Minibinder substitutions against CutA

The target was the bacterial divalent-cation tolerance protein CutA.

Target sequence: MSEHYVLFITTGSKEEADKISRGLVEDKLAFCVNAIPGIQSTYYWEGKIHVDEEFLLIVKTRKDRYDALETWVKINHSYEVPEIIALPIEQGLPAYLSGIDDWVTKKE

Starting binder sequence: SSEESRERLRRLHRRVVMNPDMSKRELRELIAEMRRMAPSMDDRNRELLFRVIALAESKIAAQ

Modelled complex:
């Protein structure tokens, strides 16, 4: 039974993408993070439209780690309001999903 | 300072998340300590502190 999330987090630099990716895995908040450079983000903020080049982080974890993960990102992200959204993983390779479980629950 | 408070938050978050062996009493003592820190923090760090408190409370409820 799936209790797994895929999350999308954006960040503005390679340095921050590396910091977040490493920190989430080291703190057992995520099993795997893919970092995609060169995305274009178009958004409305403080009265105007912005267009920036950013990194997209694709994060795989358990649903029950979400609150701790979100808190970690809010503490460590340079943005005051970082983009963090989550979708349930409906299906996945069983061995991969078990890898998620094994890593993020090891010290619970 | 705000940066000192943020660094304390990082350590507190790791302590709550990464220490599976904390007893209910230890978690309650940590929560009390965190609540005492709250008045000295700016609004943003205080909000984050309360999120860490909620994580600790959730661990107590799970025991």
């Amino acid at each position: 039974m799936s209790e797994h999330y895929v999350l999308f987090i954006t960040t503005g630099s390679k340095e921050e993408a590396d910091k977040i990716s490493r920190g989430l895995v080291e703190d057992k908040l995520a099993f795997c993070v893919n970092a995609i450079p060169g995305i274009q983000s178009t958004y409305y903020w403080e009265g105007k439209i912005h267009v920036d080049e950013e990194f997209l982080l694709i994060v795989k974890t358990r649903k029950d780690r979400y609150d701790a993960l979100e808190t970690w990102v809010k503490i460590n992200h340079s943005y005051e309001v970082p983009e963090i959204i989550a979708l349930p993983i409906e299906q996945g390779l069983p061995a991969y999903l078990s890898g998620i479980d094994d890593w993020v629950t090891k010290k619970e | 300072s705000s940066e000192e408070s943020r660094e304390r938050l990082r350590r507190l978050h790791r302590r709550v998340v990464m220490n599976p062996d904390m007893s209910k009493r230890e978690l309650r003592e940590l929560i009390a300590e965190m609540r005492r820190m709250a008045p000295s923090m700016d609004d943003r760090n205080r909000e984050l502190l309360f999120r860490v408190i909620a994580l600790a409370e959730s661990k107590i409820a799970a025991q």

Binding was never measured; every structure and outcome described here came from a structure prediction model.

Design 1. R6→I + R14→N, both in the binder's first helix, came out far behind the starting design in the prediction. R6 had rested against CutA's I75 and hydrogen-bonded to its backbone, while R14 had formed a salt bridge with CutA's D27. The variant could not be placed reliably on the target. An isoleucine side chain cannot donate a hydrogen bond and asparagine has no charge, so either loss may have mattered.

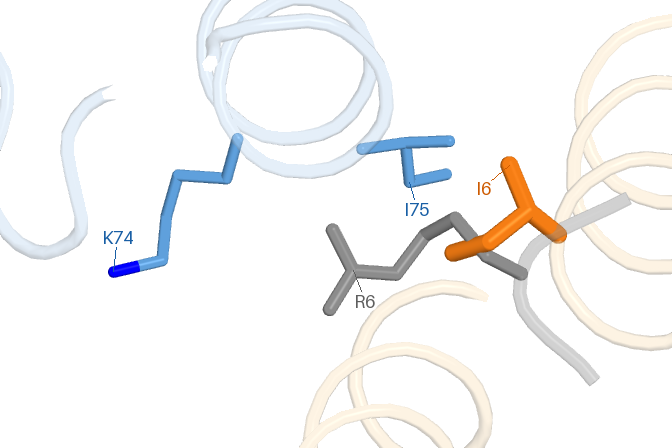
R6→I near CutA's K74 and I75, with the old side chain in gray, the new one in orange and target residues in blue. The close-ups each come from a single predicted structure, whose polar contacts are dashed; the text follows the consensus of the predictions, so the two can differ.

Design 2. With H13→N + R14→K, the binder fell behind the starting design. H13, also in helix 1, had nestled among target residues L29, T71, W72 and I75 and hydrogen-bonded to the backbone of A68. Lysine kept the charge that had paired with CutA's D27, whereas asparagine offered less surface than the histidine ring to a largely nonpolar patch. That made position 13 a plausible cause, though no dependable binding mode emerged to check it against.

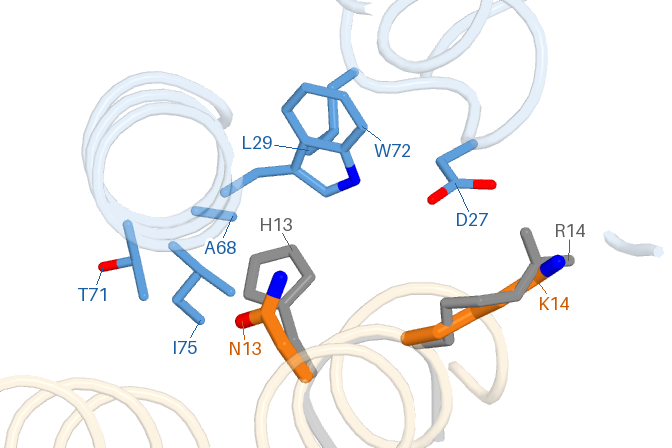
H13→N + R14→K with CutA's D27, L29, A68, T71, W72 and I75.

Design 3. R10→N + R51→S came out ahead in the prediction and became the best design so far. In helix 1, N10 kept the hydrogen bond to CutA's N76 but gave up the arginine's contact with I75. In helix 3, R51 had formed a salt bridge with the target's E70 while lying against its positively charged K74; the small serine sat against T71 instead. The binder's H13 and V17 also gained packing against CutA's A68. Removing the repulsion may have let the helices settle better, although neither substitution was tested alone. Both were carried forward.

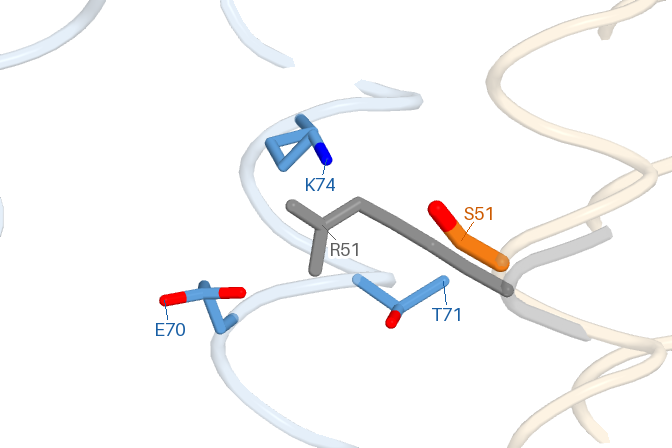
R51→S beside CutA's E70, T71 and K74.

Design 4. M18→N + L55→Y landed far behind design 3. M18 in helix 1 had touched CutA's D27, and L55 in helix 3 had fitted against its D67, A68 and T71. The new complex was too uncertain to read contacts from. Tyrosine may have been too bulky for the leucine's place, or asparagine too short and polar to stand in for methionine.

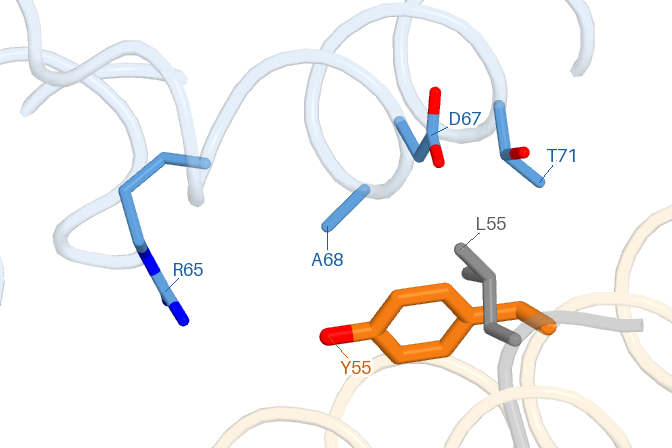
L55→Y among CutA's R65, D67, A68 and T71.

Design 5. The prediction put L48→I + S51→I, both in helix 3, far behind design 3. L48 had lain against the target's K74 and I75, and S51 against its T71, but the variant found no convincing position. Isoleucine branches close to the backbone and is much larger than serine, so crowding near T71 was one possible explanation.

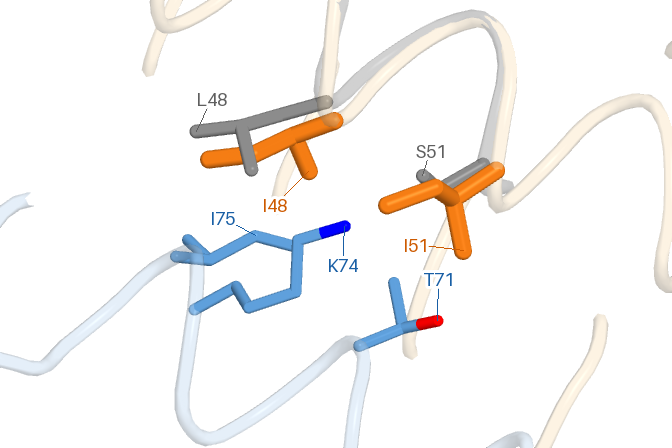
L48→I + S51→I laid onto the earlier design's pose, with CutA's T71, K74 and I75.

Design 6. R6→Y + R14→D trailed design 3 by a wide margin. It removed the arginines that had engaged CutA's I75 and D27, and its placement was unresolved. Aspartate at binder position 14 would face the negatively charged D27, probably turning an attraction into a repulsion. Tyrosine might also have been unable to reproduce R6's hydrogen bond to the target backbone.

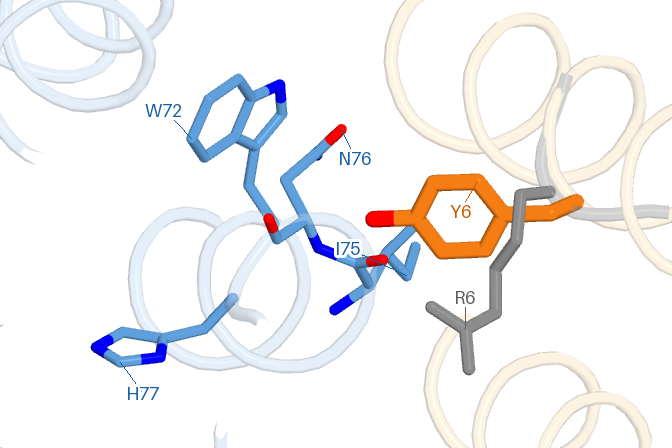
R6→Y superimposed on the earlier design's pose, near CutA's W72, I75, N76 and H77.

Design 7. H13→A + R44→E came out far behind design 3 in the prediction. H13 had contacted target residues L29, A68, T71, W72 and I75. R44, in helix 3, had hydrogen-bonded to the backbone of CutA's Y79 and leaned on its E80. No trustworthy complex resulted. Alanine would leave most of the ring's space empty, and glutamate would bring negative charge next to E80; either could account for the drop.

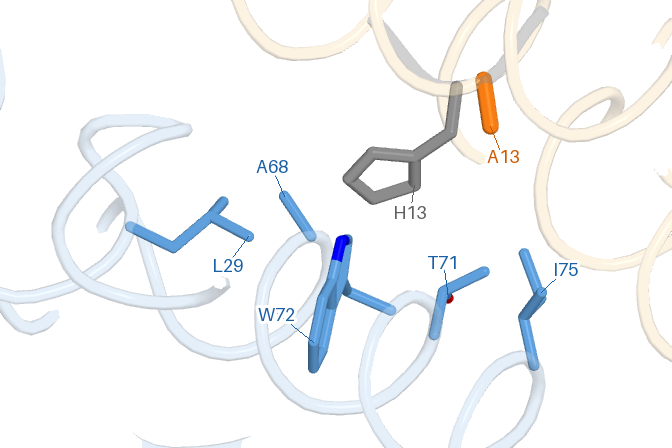
H13→A laid onto the earlier design's pose, with CutA's L29, A68, T71, W72 and I75.

Design 8. N10→R + M18→R finished about level with design 3, which remained the best design so far. R10 hydrogen-bonded to CutA's N76 just as asparagine had. R18 kept the contact with the target's D27 and added a salt bridge to it, but also came close to the positive K28, and the binder's H13 lost its packing against CutA's A68. Those costs may have cancelled the benefit of the new charge pair.

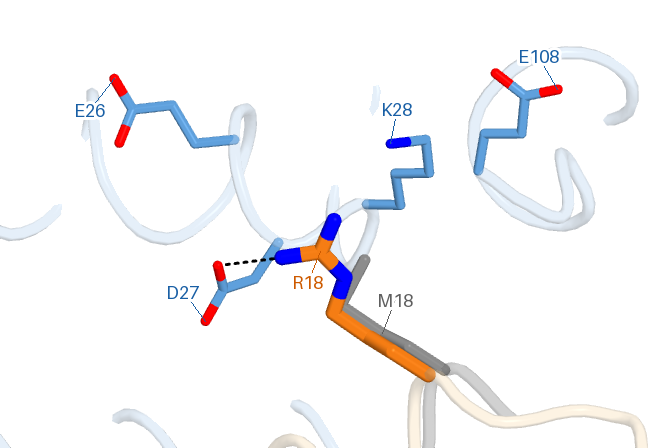
M18→R near CutA's E26, D27, K28 and E108.

Design 9. V17→M + L55→Q left the binder far behind design 3. V17 in helix 1 and L55 in helix 3 had both met CutA's A68, with L55 also covering D67 and T71. The model could not settle on an arrangement for the variant. This surface may suit compact nonpolar side chains better than a longer methionine or a polar glutamine.

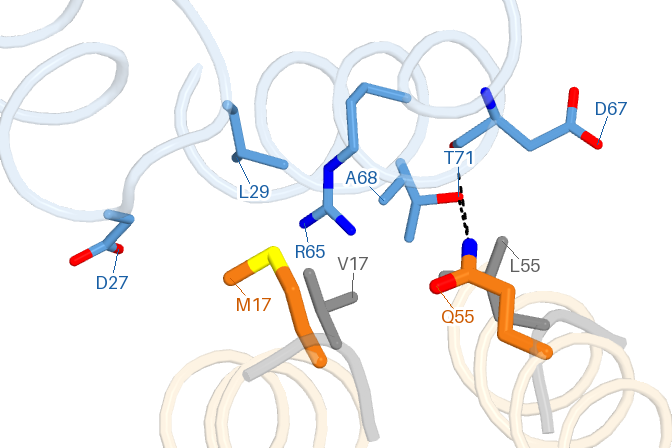
V17→M + L55→Q with CutA's D27, L29, R65, D67, A68 and T71.

Design 10. N10→F + L55→Y also came out far behind design 3. Phenylalanine could not keep N10's hydrogen bond to the target's N76, and tyrosine replaced the leucine that had fitted against its D67, A68 and T71. The new contacts could not be assigned with confidence. Since design 4 shared L55→Y, suspicion fell on the tyrosine, although it had a companion substitution each time.

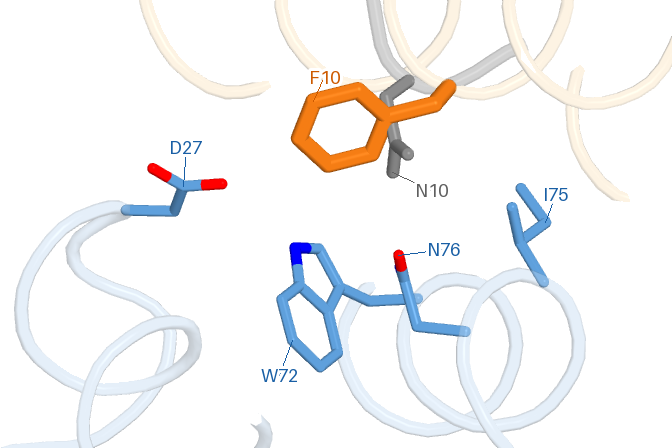
N10→F near CutA's D27, W72, I75 and N76.

Design 11. E47→D + L48→I, neighbors in helix 3, moved ahead of design 3 in the prediction and were carried forward in the new best design so far. Neither acid at position 47 made a lasting target contact in this comparison, and I48 touched CutA's K74 and I75 as leucine had. The binder's H13 lost its packing against the target's A68. These contacts did not explain the gain. The result did show that I48 could be accommodated, pointing to S51→I as the likelier problem in design 5.

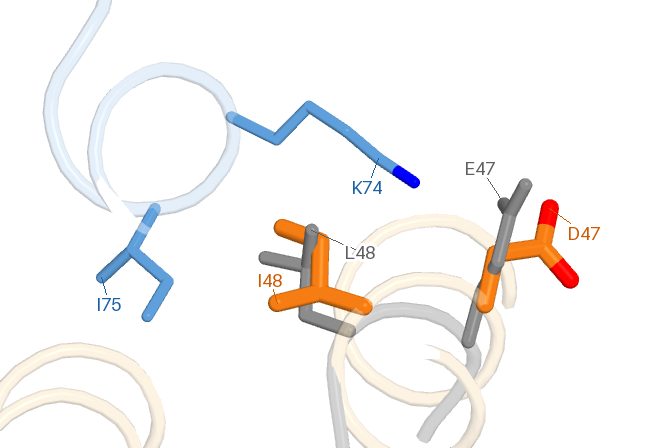
E47→D + L48→I beside CutA's K74 and I75.

Design 12. H13→F + M18→F came out ahead of design 11, and both were kept in what was now the best design so far. F13 lay against target residues A68, T71, W72 and I75, giving up the histidine's backbone hydrogen bond and its contact with L29. F18 retained the contact with CutA's D27 and took over L29. Elsewhere, the binder's N10 traded its hydrogen bond to N76 for packing against I75, while its L9 and P20 lost touch with the target's I75 and K107, respectively. Together, the two rings probably covered the nonpolar patch well enough to outweigh those losses.

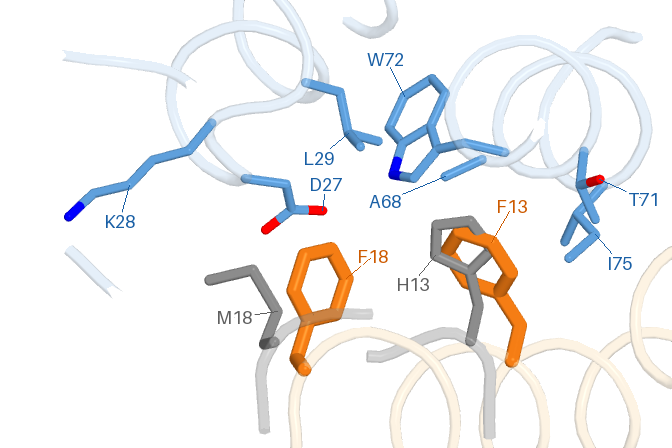
H13→F + M18→F with CutA's D27, K28, L29, A68, T71, W72 and I75.

Design 13. R6→V + R44→D dropped far behind design 12. R6 had contacted CutA's I75, and R44 had reached into a target loop, hydrogen-bonding to the backbone of H77 and Y79 and resting on E80. The variant had no well-defined placement. Aspartate lacks arginine's reach and hydrogen-bond donors and may have been repelled by E80, though the shorter side chain at position 6 could also have contributed.

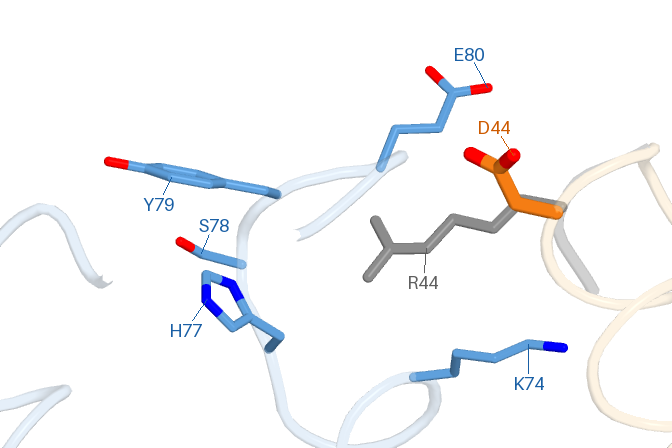
R44→D superimposed on the earlier design's pose, with CutA's K74, H77, S78, Y79 and E80.

Design 14. With R8→T + K59→R, the prediction stayed about even with design 12, and neither substitution was kept. Position 8 in helix 1 and position 59 in helix 3 made no persistent contact with CutA before or after, which probably explained the indifference.

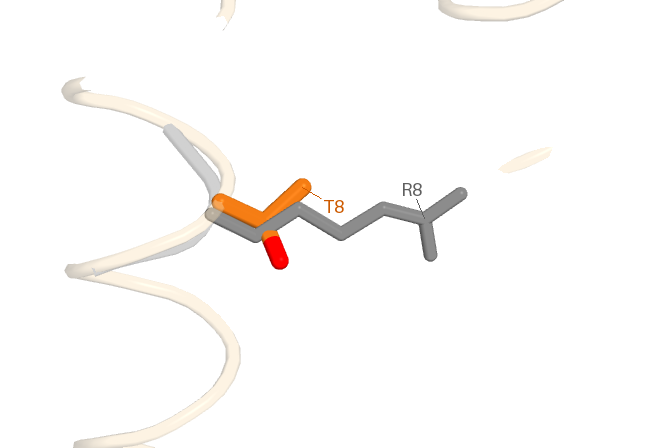
R8→T, with no target residue close enough to be drawn.

Design 15. N10→R + S58→A roughly tied with design 12 and was not carried forward. R10 kept the contact with CutA's I75 and added a hydrogen bond to N76, while position 58 in helix 3 had no stable target contact as either residue. The binder's R6 and R44 gained hydrogen bonds to the target backbone at I75 and S78, respectively. Extra hydrogen bonds did not amount to a better design, perhaps because exposed polar groups are served about as well by water.

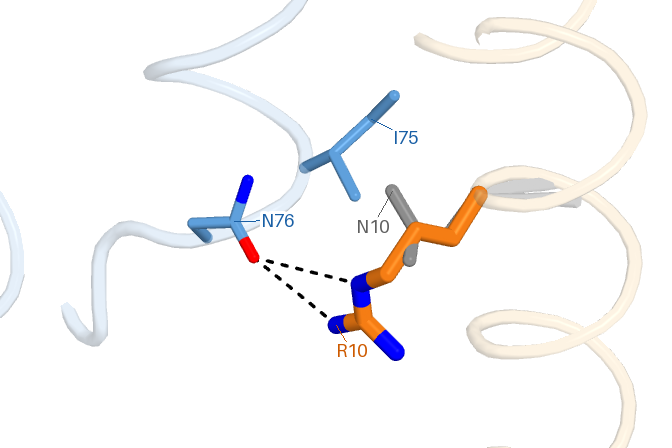
N10→R beside CutA's I75 and N76.

Design 16. F13→L + F18→Q came out far behind design 12 in the prediction. L13 still touched CutA's T71, W72 and I75 but no longer reached A68. Q18 hydrogen-bonded to the backbone of the target's D27, replacing the ring's packing against D27 and L29. The binder's L9 regained contact with I75, its N10 switched from I75 back to N76, and its R44 lost contact with CutA's E80. Thinner coverage of the nonpolar patch was a likely cause, though the two substitutions could not be separated.

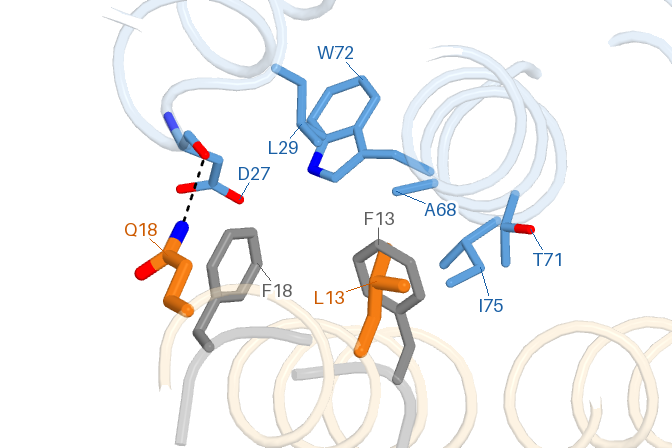
F13→L + F18→Q with CutA's D27, L29, A68, T71, W72 and I75.

Design 17. S2→A + S40→G ended about level with design 12 and was not retained. Neither position 2 in helix 1 nor position 40 in helix 2 engaged CutA consistently with the old or the new residue, in keeping with the lack of effect.

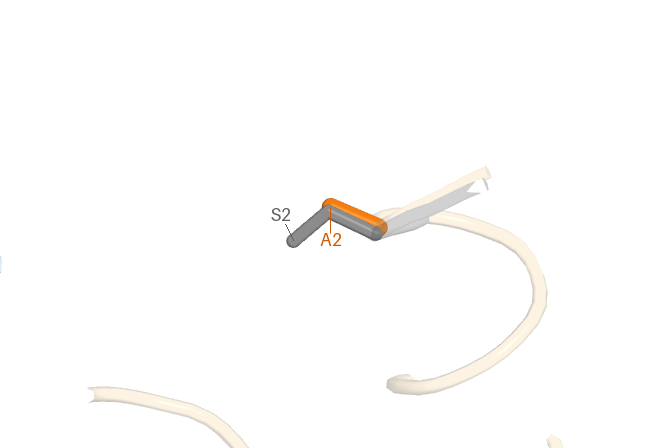
S2→A, with no CutA residue near enough to show.

The best design overall was design 12, which came out far ahead of the start and had a confidently predicted interface. It carried R10→N + H13→F + M18→F + E47→D + L48→I + R51→S.

Final binder sequence: SSEESRERLNRLFRRVVFNPDMSKRELRELIAEMRRMAPSMDDRNRDILFSVIALAESKIAAQ

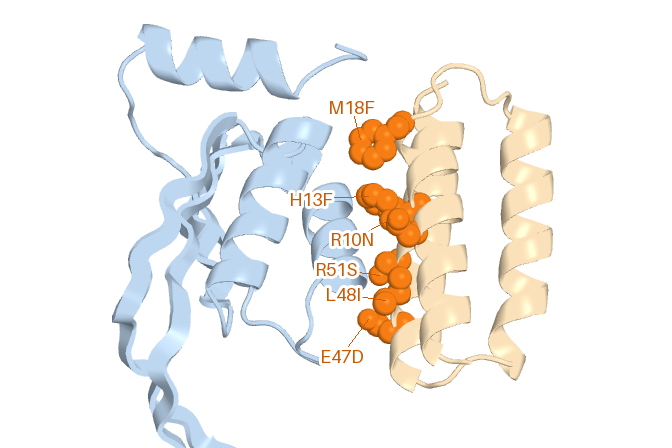
The whole final complex, with CutA in pale blue, the binder in pale orange and the side chains that differ from the start as orange spheres.

The predictions favored a binder that covered CutA's L29, A68, T71, W72 and I75 with closely fitting nonpolar side chains. In helix 1, paired phenylalanines at 13 and 18 did better than histidine with methionine or leucine with glutamine, and a compact V17 met the target's A68. Helix 3 supplied aliphatic side chains at 48 and 55 and a small serine at 51. In the final model, that serine touched CutA's T71 and hydrogen-bonded to its K74, which also formed a salt bridge with the binder's D47.

Around this core, the favored designs kept three arginines: R6 against CutA's I75, R14 paired with its D27, and R44 reaching its loop from H77 to E80. Every design that replaced one of them fell behind, though always alongside another substitution. Binder position 10 accepted either asparagine or arginine. With the same caution about paired changes, the predictions argued against acidic residues at 14 or 44, smaller side chains at 13, isoleucine at 51, and tyrosine or glutamine at 55.